The target is a PPC domain-containing protein from Desulfurococcaceae.

Target sequence: MKAVPLRIGEGGVVHAEIERAVASNGLKGGFITGIGGLSEADIGFYNPATREYAREHLEAGGEVIEVASLQGNYLITADGSVSVHLHIVAGLKGRVVAGHLLHGVVKPFLEVFLVETGGEVSEVFTHRAGRIR

Starting minibinder sequence: SPYDTWSREELERLERKYRNMAQDYLDEVEEAGDDEDDRAYYRSMRADELIELNRYRAALGLPPVS

Predicted starting complex, target first:
């Protein structure tokens, strides 16, 4: 099992920087954990009563979205792309928000570990493995 | 823009990635038939991929897609 530390600097796009690091380190699938700060985030929620998925945008303003927990996984899709799936628990202005992290921009930094379990992740998380086109 | 340090080649790869993912979810919607819960889920996932796709298309100077 291999663990790769990754520090994403201010202004980094969370998903893109993780995807770049997965690709450049030749990682084939595994899990993600991290802590740090964001200047903005889009967080997704499912409402079973309406069968709708909602998206909430958070802006830090003059503060920081304090990431208490960034958790997720990554895999290589059938066309060779990196798929990154993240959930977050974060604090901003006395409120705690948790959900599917759809987009995030780092401020001042985000400290991440990419842990490789191997290519079998694509065989288990089949909904995200994609299709050959 | 947070993408100013990304090469055009990297942005094009990411645009293609999200375009393919959005298509995969559209295919899942079509394959779900009359399962309303699955259709709602896959439509939502496609919508999220389209938002990200259009961030990369904007960085490349391309019009948005739906």
């Amino acid at each position: 099992m291999k663990a790769v530390p990754l520090r994403i600097g201010e202004g980094g796009v969370v998903h893109a920087e993780i995807e770049r690091a997965v690709a450049s380190n030749g990682l084939k699938g595994g899990f993600i954990t991290g802590i740090g700060g964001l200047s903005e985030a889009d967080i997704g929620f499912y409402n079973p009563a309406t069968r709708e998925y909602a998206r909430e945008h958070l802006e830090a303003g003059g503060e920081v979205i304090e990431v208490a927990s960034l958790q997720g996984n990554y895999l290589i899709t059938a066309d060779g792309s990196v798929s990154v799936h993240l959930h977050i628990v974060a604090g901003l202005k006395g409120r705690v928000v948790a959900g599917h992290l759809l987009h995030g921009v780092v401020k001042p930094f985000l400290e991440v570990f990419l842990v490789e379990t191997g290519g079998e992740v694509s065989e288990v998380f089949t909904h995200r493995a994609g299709r050959i086109r | 823009s947070p993408y100013d340090t990304w090469s055009r080649e990297e942005l094009e790869r990411l645009e293609r990635k999200y375009r393919n993912m959005a298509q995969d979810y559209l295919d899942e919607v079509e394959e779900a038939g009359d399962d309303e819960d699955d259709r709602a889920y896959y439509r939502s996932m496609r919508a999220d991929e389209l938002i990200e796709l259009n961030r990369y298309r904007a960085a490349l100077g391309l019009p948005p897609v739906s």

Every structure and binding outcome here is a prediction drawn from a modelled interface, not a measurement.

The first mutant, E10L, is predicted to destabilize the complex greatly relative to the starting design, which serves as the baseline until a mutant improves on it. E10, in the binder's first helix, forms a salt bridge with target R20. Leucine has no charge to offer the arginine, which may explain the loss, although the mutant cannot be placed on the target reliably enough to inspect its contacts.

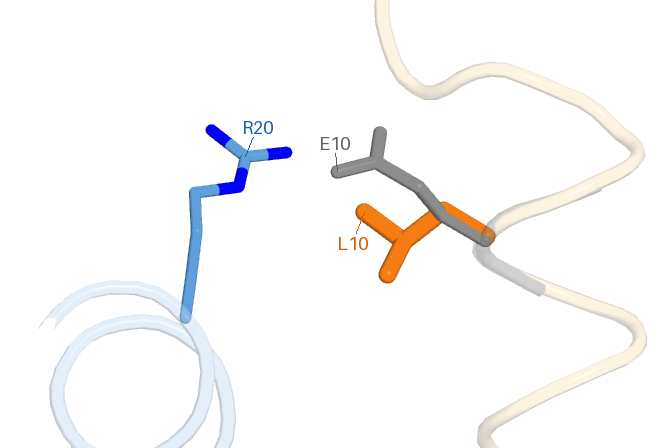
E10L overlaid on the baseline pose near target R20, with the old side chain in gray, the new one in orange and the target in blue. These views use one predicted model apiece and draw its polar contacts as dashes; the text goes by what most predictions agree on, which may be fewer bonds.

The predicted affinity of E52Y comes out far behind the baseline. In the binder's second helix, E52 pairs with target R55 and rests against target H103. With tyrosine there, the model finds no dependable binding arrangement. A bulky, neutral ring is probably a poor substitute for a carboxylate beside these residues, and E52 stays.

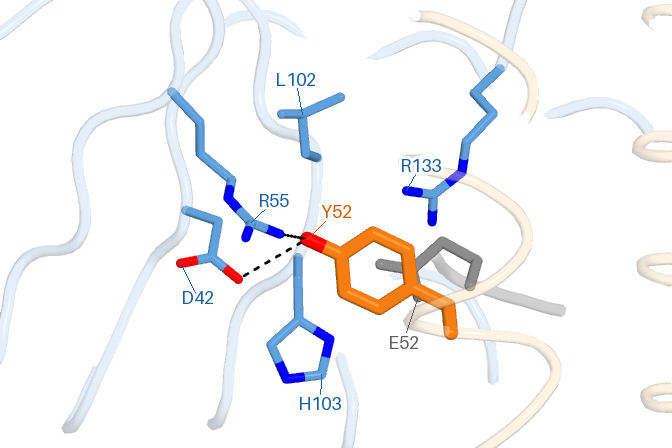
E52Y with target D42, R55, L102, H103 and R133.

W6I makes the binder bind worse in the model and is dropped. W6 belongs to the binder's N-terminal loop and lies against target A16 and R20. Where the isoleucine would sit is uncertain, but a short, branched side chain may be unable to cover this target helix as a flat ring does.

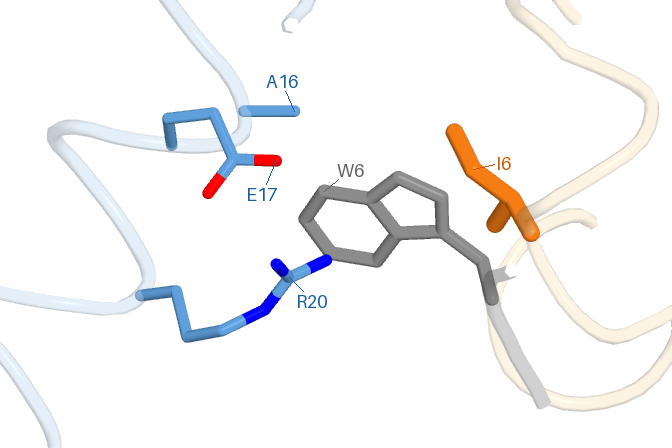
W6I beside target A16, E17 and R20.

For E10Y, the computed result is much weaker binding. The mutation removes the binder's charge partner for target R20 and leaves no well-defined docking position. Neither leucine nor tyrosine stands in for the glutamate, which suggests that its charge matters more than the surface it covers.

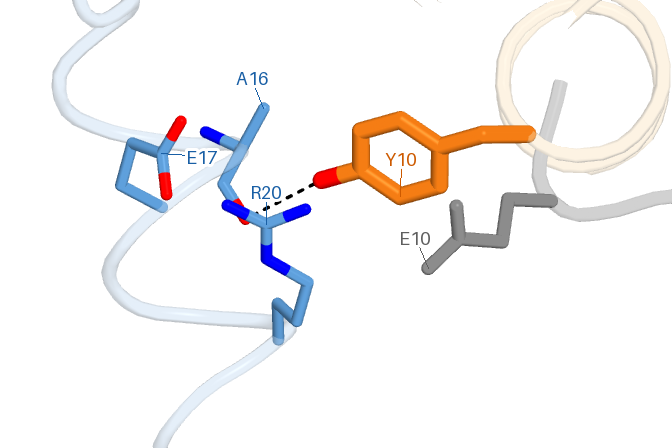
E10Y beside target A16, E17 and R20.

The modelled interaction between the target and the E36L mutant is essentially unaffected. E36, early in the binder's second helix, forms a salt bridge with target R51, and leucine packs against that same arginine instead. The packing may compensate, or the bridge may be dispensable because binder D37 also pairs with R51. The starting design remains the baseline.

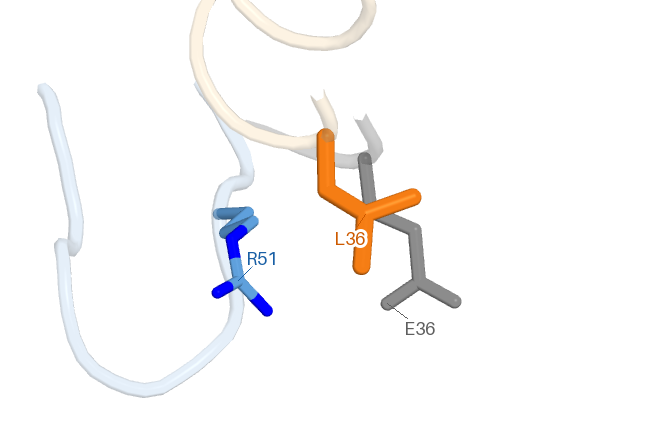
E36L next to target R51.

The M21F mutation greatly enhances predicted affinity and becomes the baseline. M21, in the binder's first helix, only grazes target S83, whereas phenylalanine lies against target T77, S81, S83 and A129. The broad, rigid ring appears to fill space that the flexible methionine leaves open.

Contacts also shift elsewhere. Binder W6 reaches target V13, binder I51 meets target L102, and binder D48 gains a hydrogen bond to target H100. In exchange, binder Q23 leaves target R133, and binder D24 loses its contact with target G130 and its hydrogen bond to the backbone of target R131.

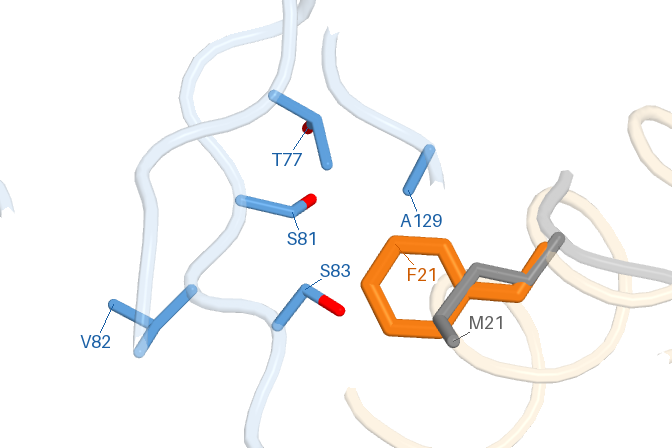
M21F among target T77, S81, V82, S83 and A129.

Y3F, made on this new baseline, strongly destabilizes the predicted complex and is discarded. Y3 sits in the binder's N-terminal loop against target V13, and the mutant has no trustworthy bound structure. Phenylalanine keeps the ring and lacks only the hydroxyl, so that group seems important, although the contact with valine does not explain why.

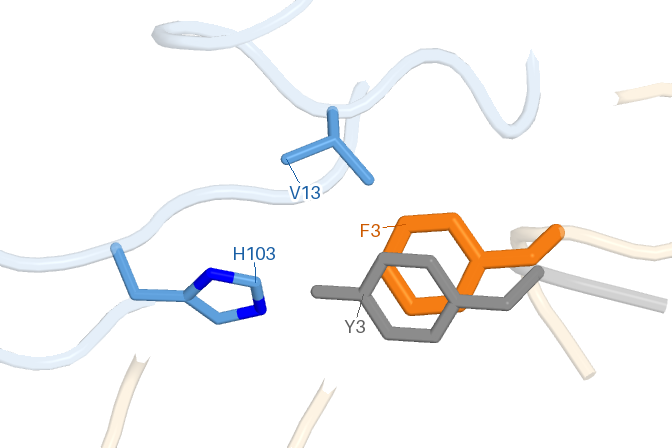
Y3F with target V13 and H103.

Set against the baseline, K17Q falls far behind in computed affinity. From the binder's first helix, K17 runs along target E19 and S81, forms a salt bridge with E19 and donates a hydrogen bond to the backbone of target V82. The mutant's placement is unresolved. Glutamine can donate hydrogen bonds too, but it is shorter and uncharged, so it probably cannot serve both the acid and the backbone as lysine does.

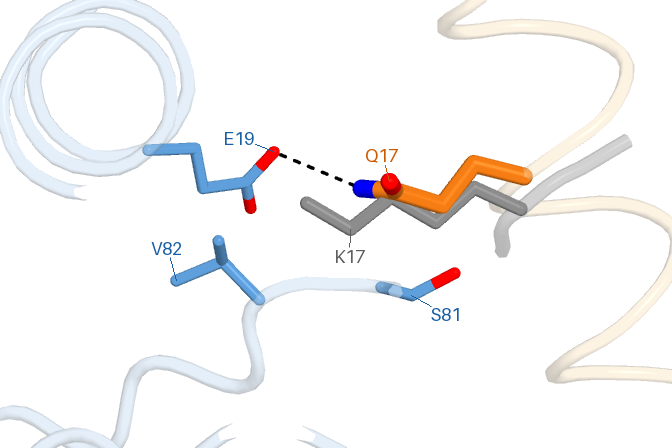
K17Q with target E19, S81 and V82.

With K17I, the binder is expected to bind far worse. Again no clear binding mode emerges. An isoleucine side chain can form neither the salt bridge to target E19 nor the hydrogen bond to target V82. Both replacements point to a need for lysine's reach and positive tip, and K17 is retained.

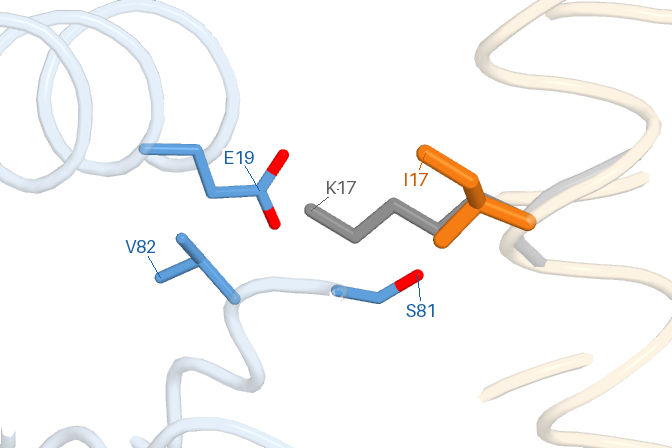
K17I overlaid on the baseline pose, with target E19, S81 and V82.

F21I is computed to give much weaker binding. It removes the binder ring that covers target T77, S81, S83 and A129, and the model no longer docks the binder with confidence. Both isoleucine and the original methionine are hydrophobic, so the advantage of phenylalanine likely comes from its size and flat shape. F21 stays in the baseline.

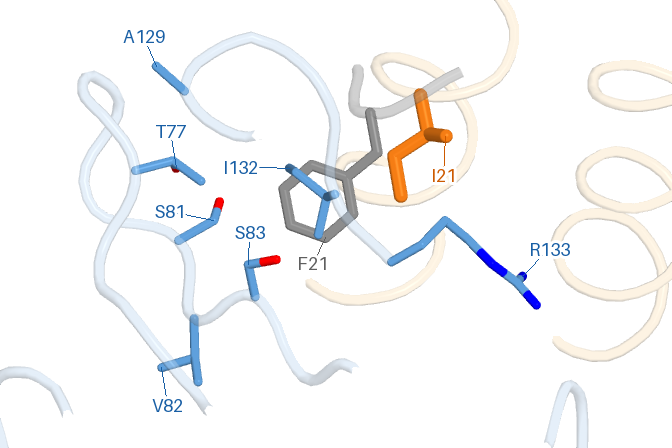
F21I amid target residues including T77, S81, S83 and A129.

The predicted interaction of the Y56F mutant with the target suffers badly, and the mutation is set aside. Y56, in the binder's second helix, makes only glancing contact with target V13 and A16, and the mutant's bound geometry is uncertain. Such light contact does not account for so large a loss. The hydroxyl might help to hold the binder's own structure, but that is conjecture.

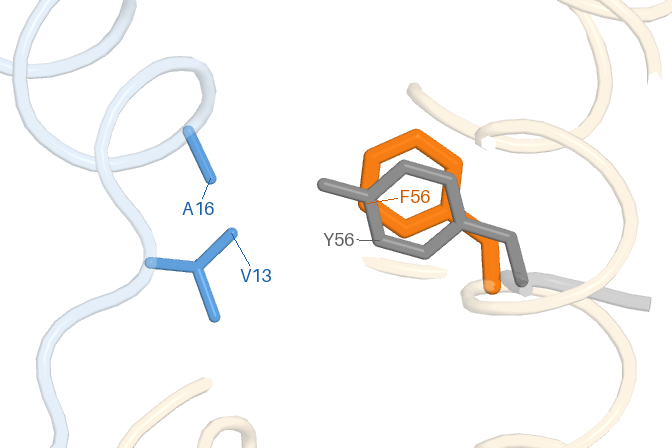
Y56F near target V13 and A16.

The I51M mutation sharply reduces modelled affinity and is not kept. I51, in the binder's second helix, fits against target D42, R55 and L102, and of these methionine retains only R55. Binder W6 also loses target V13, binder D48 loses its hydrogen bond to target H100, and binder R55 loses its salt bridge with target E40. A compact, branched side chain may seat this helix in a way that a longer, flexible one cannot.

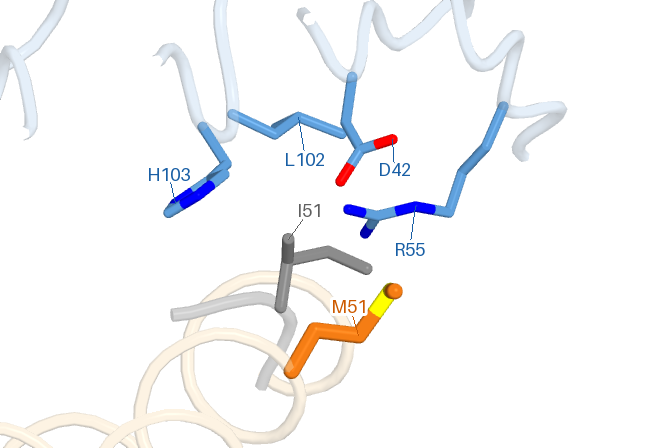
I51M with target D42, R55, L102 and H103.

Y42S is predicted to destabilize the complex severely, so the baseline stands. Y42, in the binder's second helix, just brushes target H127, and serine makes no lasting contact with the target. Farther away, binder W6 comes off target V13, binder F21 comes off target S81, and the hydrogen bond from binder D48 to target H100 disappears. Binder R55 also ends up near the like-charged target R55. These scattered changes suggest that the tyrosine supports the binder's shape or orientation.

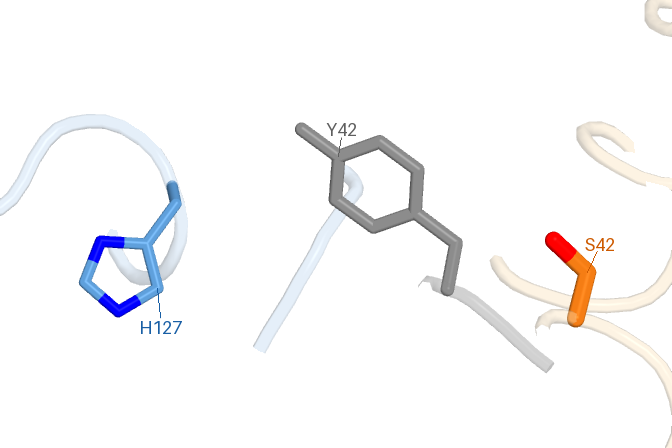
Y42S next to target H127.

The expected affinity of I51V comes out ahead, and the mutation joins M21F in the baseline. Valine touches target D42, R55 and L102 just as isoleucine does, so the contacts alone do not explain the gain. It keeps the branch near the backbone while being a carbon smaller. Taken with the methionine result, this suggests a tight site that suits a short, branched side chain.

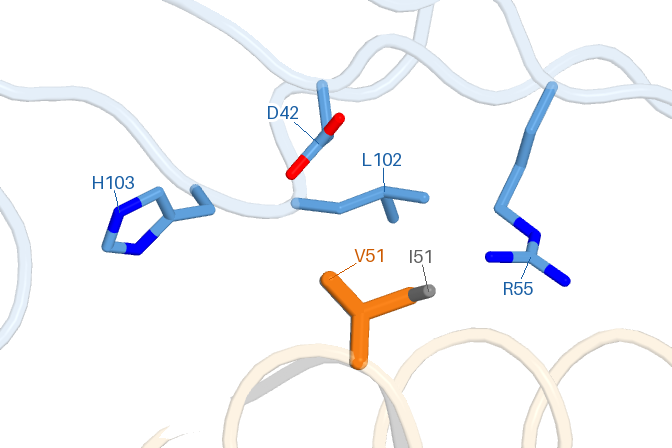
I51V with target D42, R55, L102 and H103.

E52Q makes the binder bind far worse in the prediction and is rejected. In the current baseline, binder E52 lies against target H103 and hydrogen-bonds to it, whereas glutamine bonds to target H15 instead. Binder D27 gains packing and binder E31 a salt bridge with target R131. However, binder W6 parts from target V13, binder V51 from target D42, and binder R55 from target E40. Glutamine is nearly the size of glutamate, so this result and E52Y together imply that the carboxylate itself matters.

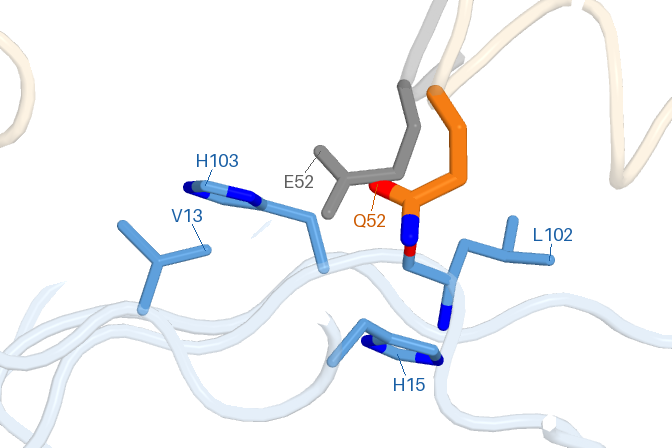
E52Q among target V13, H15, L102 and H103.

For W6F, the model gives tighter binding, and the mutation is carried forward with M21F and I51V. Phenylalanine keeps the binder loop against target V13 and A16 but gives up tryptophan's contact with target R20. Along the first helix, binder Q23 regains target R133, while binder D24 touches target G130 and forms a salt bridge with R133. The smaller ring may let the binder settle more closely. The loss with isoleucine, though seen on an earlier baseline, suggests that the position still needs to be aromatic.

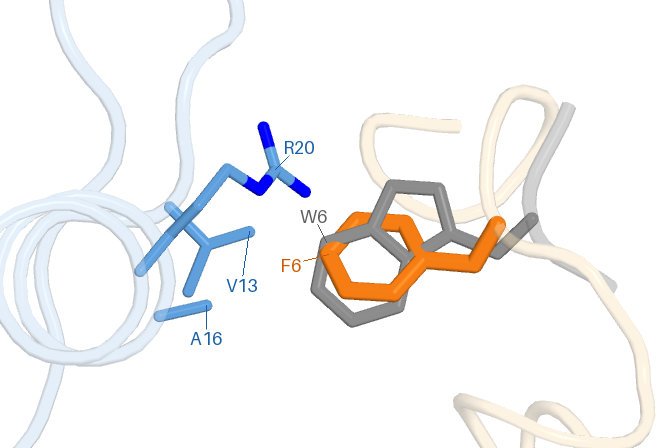
W6F beside target V13, A16 and R20.

The computed interaction of the S44L mutant with the target is about the same as the baseline's. S44, in the binder's second helix, rests against target Y53, and leucine reaches target Y46 as well. The added hydrophobic contact brings no evident benefit, so serine stays.

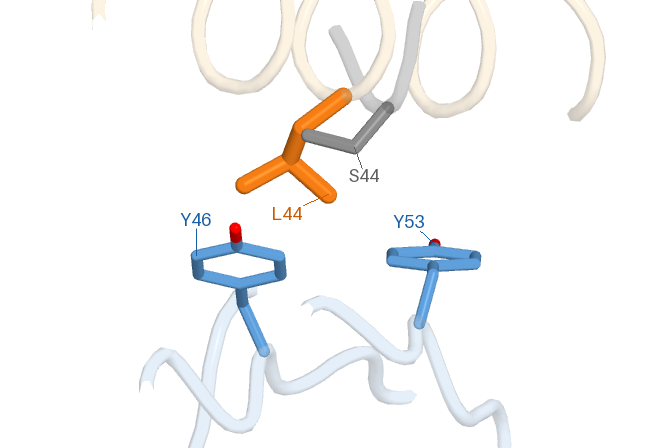
S44L with target Y46 and Y53.

The S44A mutation is roughly neutral for predicted affinity and is not adopted. Alanine touches target Y46 in place of Y53, and the distant salt bridge between binder E10 and target R20 is lost. Serine, leucine and alanine fare alike, so position 44 appears tolerant. The result also cautions that the R20 bridge may not be the whole reason E10 is hard to replace.

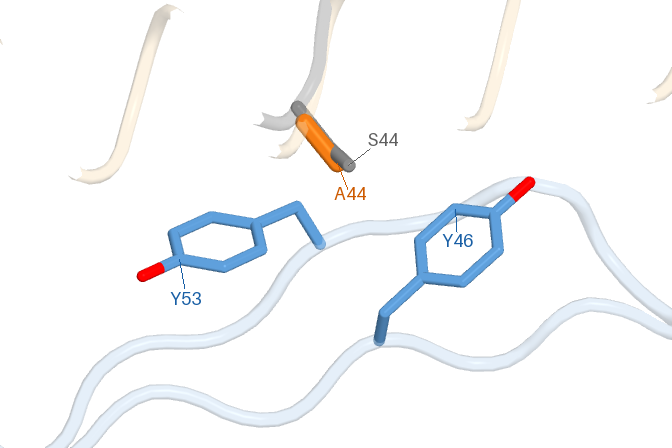
S44A with target Y46 and Y53.

R55I greatly destabilizes the modelled complex and is left out. Binder R55, in the second helix, forms salt bridges with target E40 and D42, and it both hydrogen-bonds to and lies against target H103. Isoleucine keeps only the packing with H103. New hydrogen bonds appear from binder Y3 to target H103 and from the backbone of binder N20 to target R133, but they apparently cannot replace a long, positive side chain at this acidic patch.

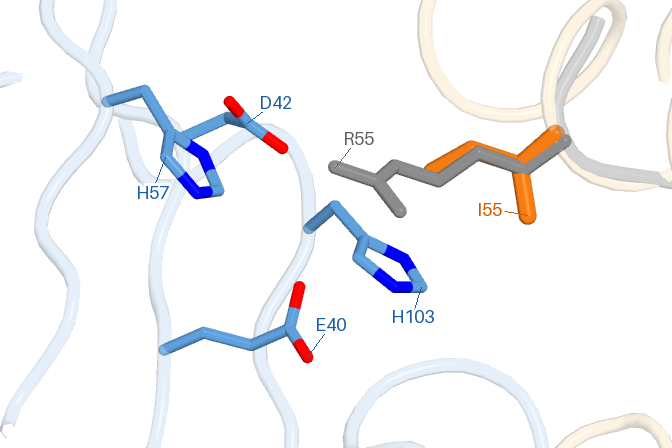
Binder R55I with target E40, D42, H57 and H103.

The best design overall carries W6F, M21F and I51V. It is predicted to bind far better than the starting design, and its interface is modelled with confidence.

Final minibinder sequence: SPYDTFSREELERLERKYRNFAQDYLDEVEEAGDDEDDRAYYRSMRADELVELNRYRAALGLPPVS

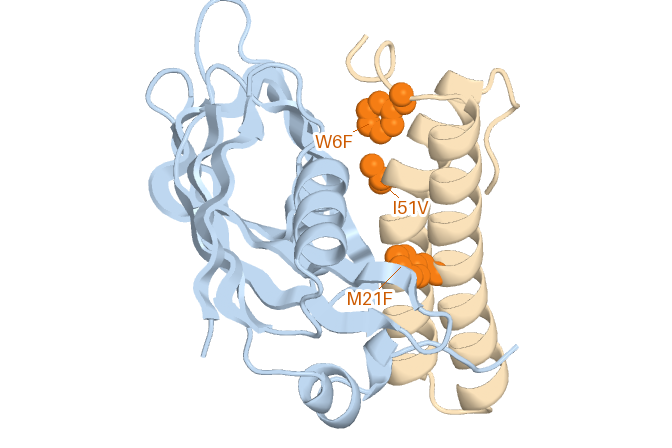
The whole final complex, with the target in pale blue, the binder in pale orange and the W6F, M21F and I51V side chains as orange spheres.

Against this target, the predictions favor hydrophobic side chains of particular shapes. Binder position 21 gives the largest gain, with a phenylalanine lying across target T77, S81 and S83. Position 6 does best with phenylalanine against target V13 and A16, and position 51 with a small, branched valine against target D42, R55 and L102.

Around these, the predictions favor keeping the charged residues matched to their partners: binder K17 with target E19 and the V82 backbone, binder E52 with target H103, binder R55 with target E40 and D42, and binder E10 near target R20. They also favor the binder's tyrosines at 3, 42 and 56, whose importance is easy to miss from their modest contacts. The final model additionally places binder D48 against target Y53, H100 and L102, and binder D24, D27, E28 and E31 along target R131 and R133, although no mutant tests these positions.

The changes to avoid are neutral replacements at binder positions 10, 17, 52 and 55, aliphatic side chains at 6 and 21, a long, flexible one at 51, and trimming those tyrosines. Positions 36 and 44 accept the hydrophobic replacements tried, but gain no predicted affinity from them.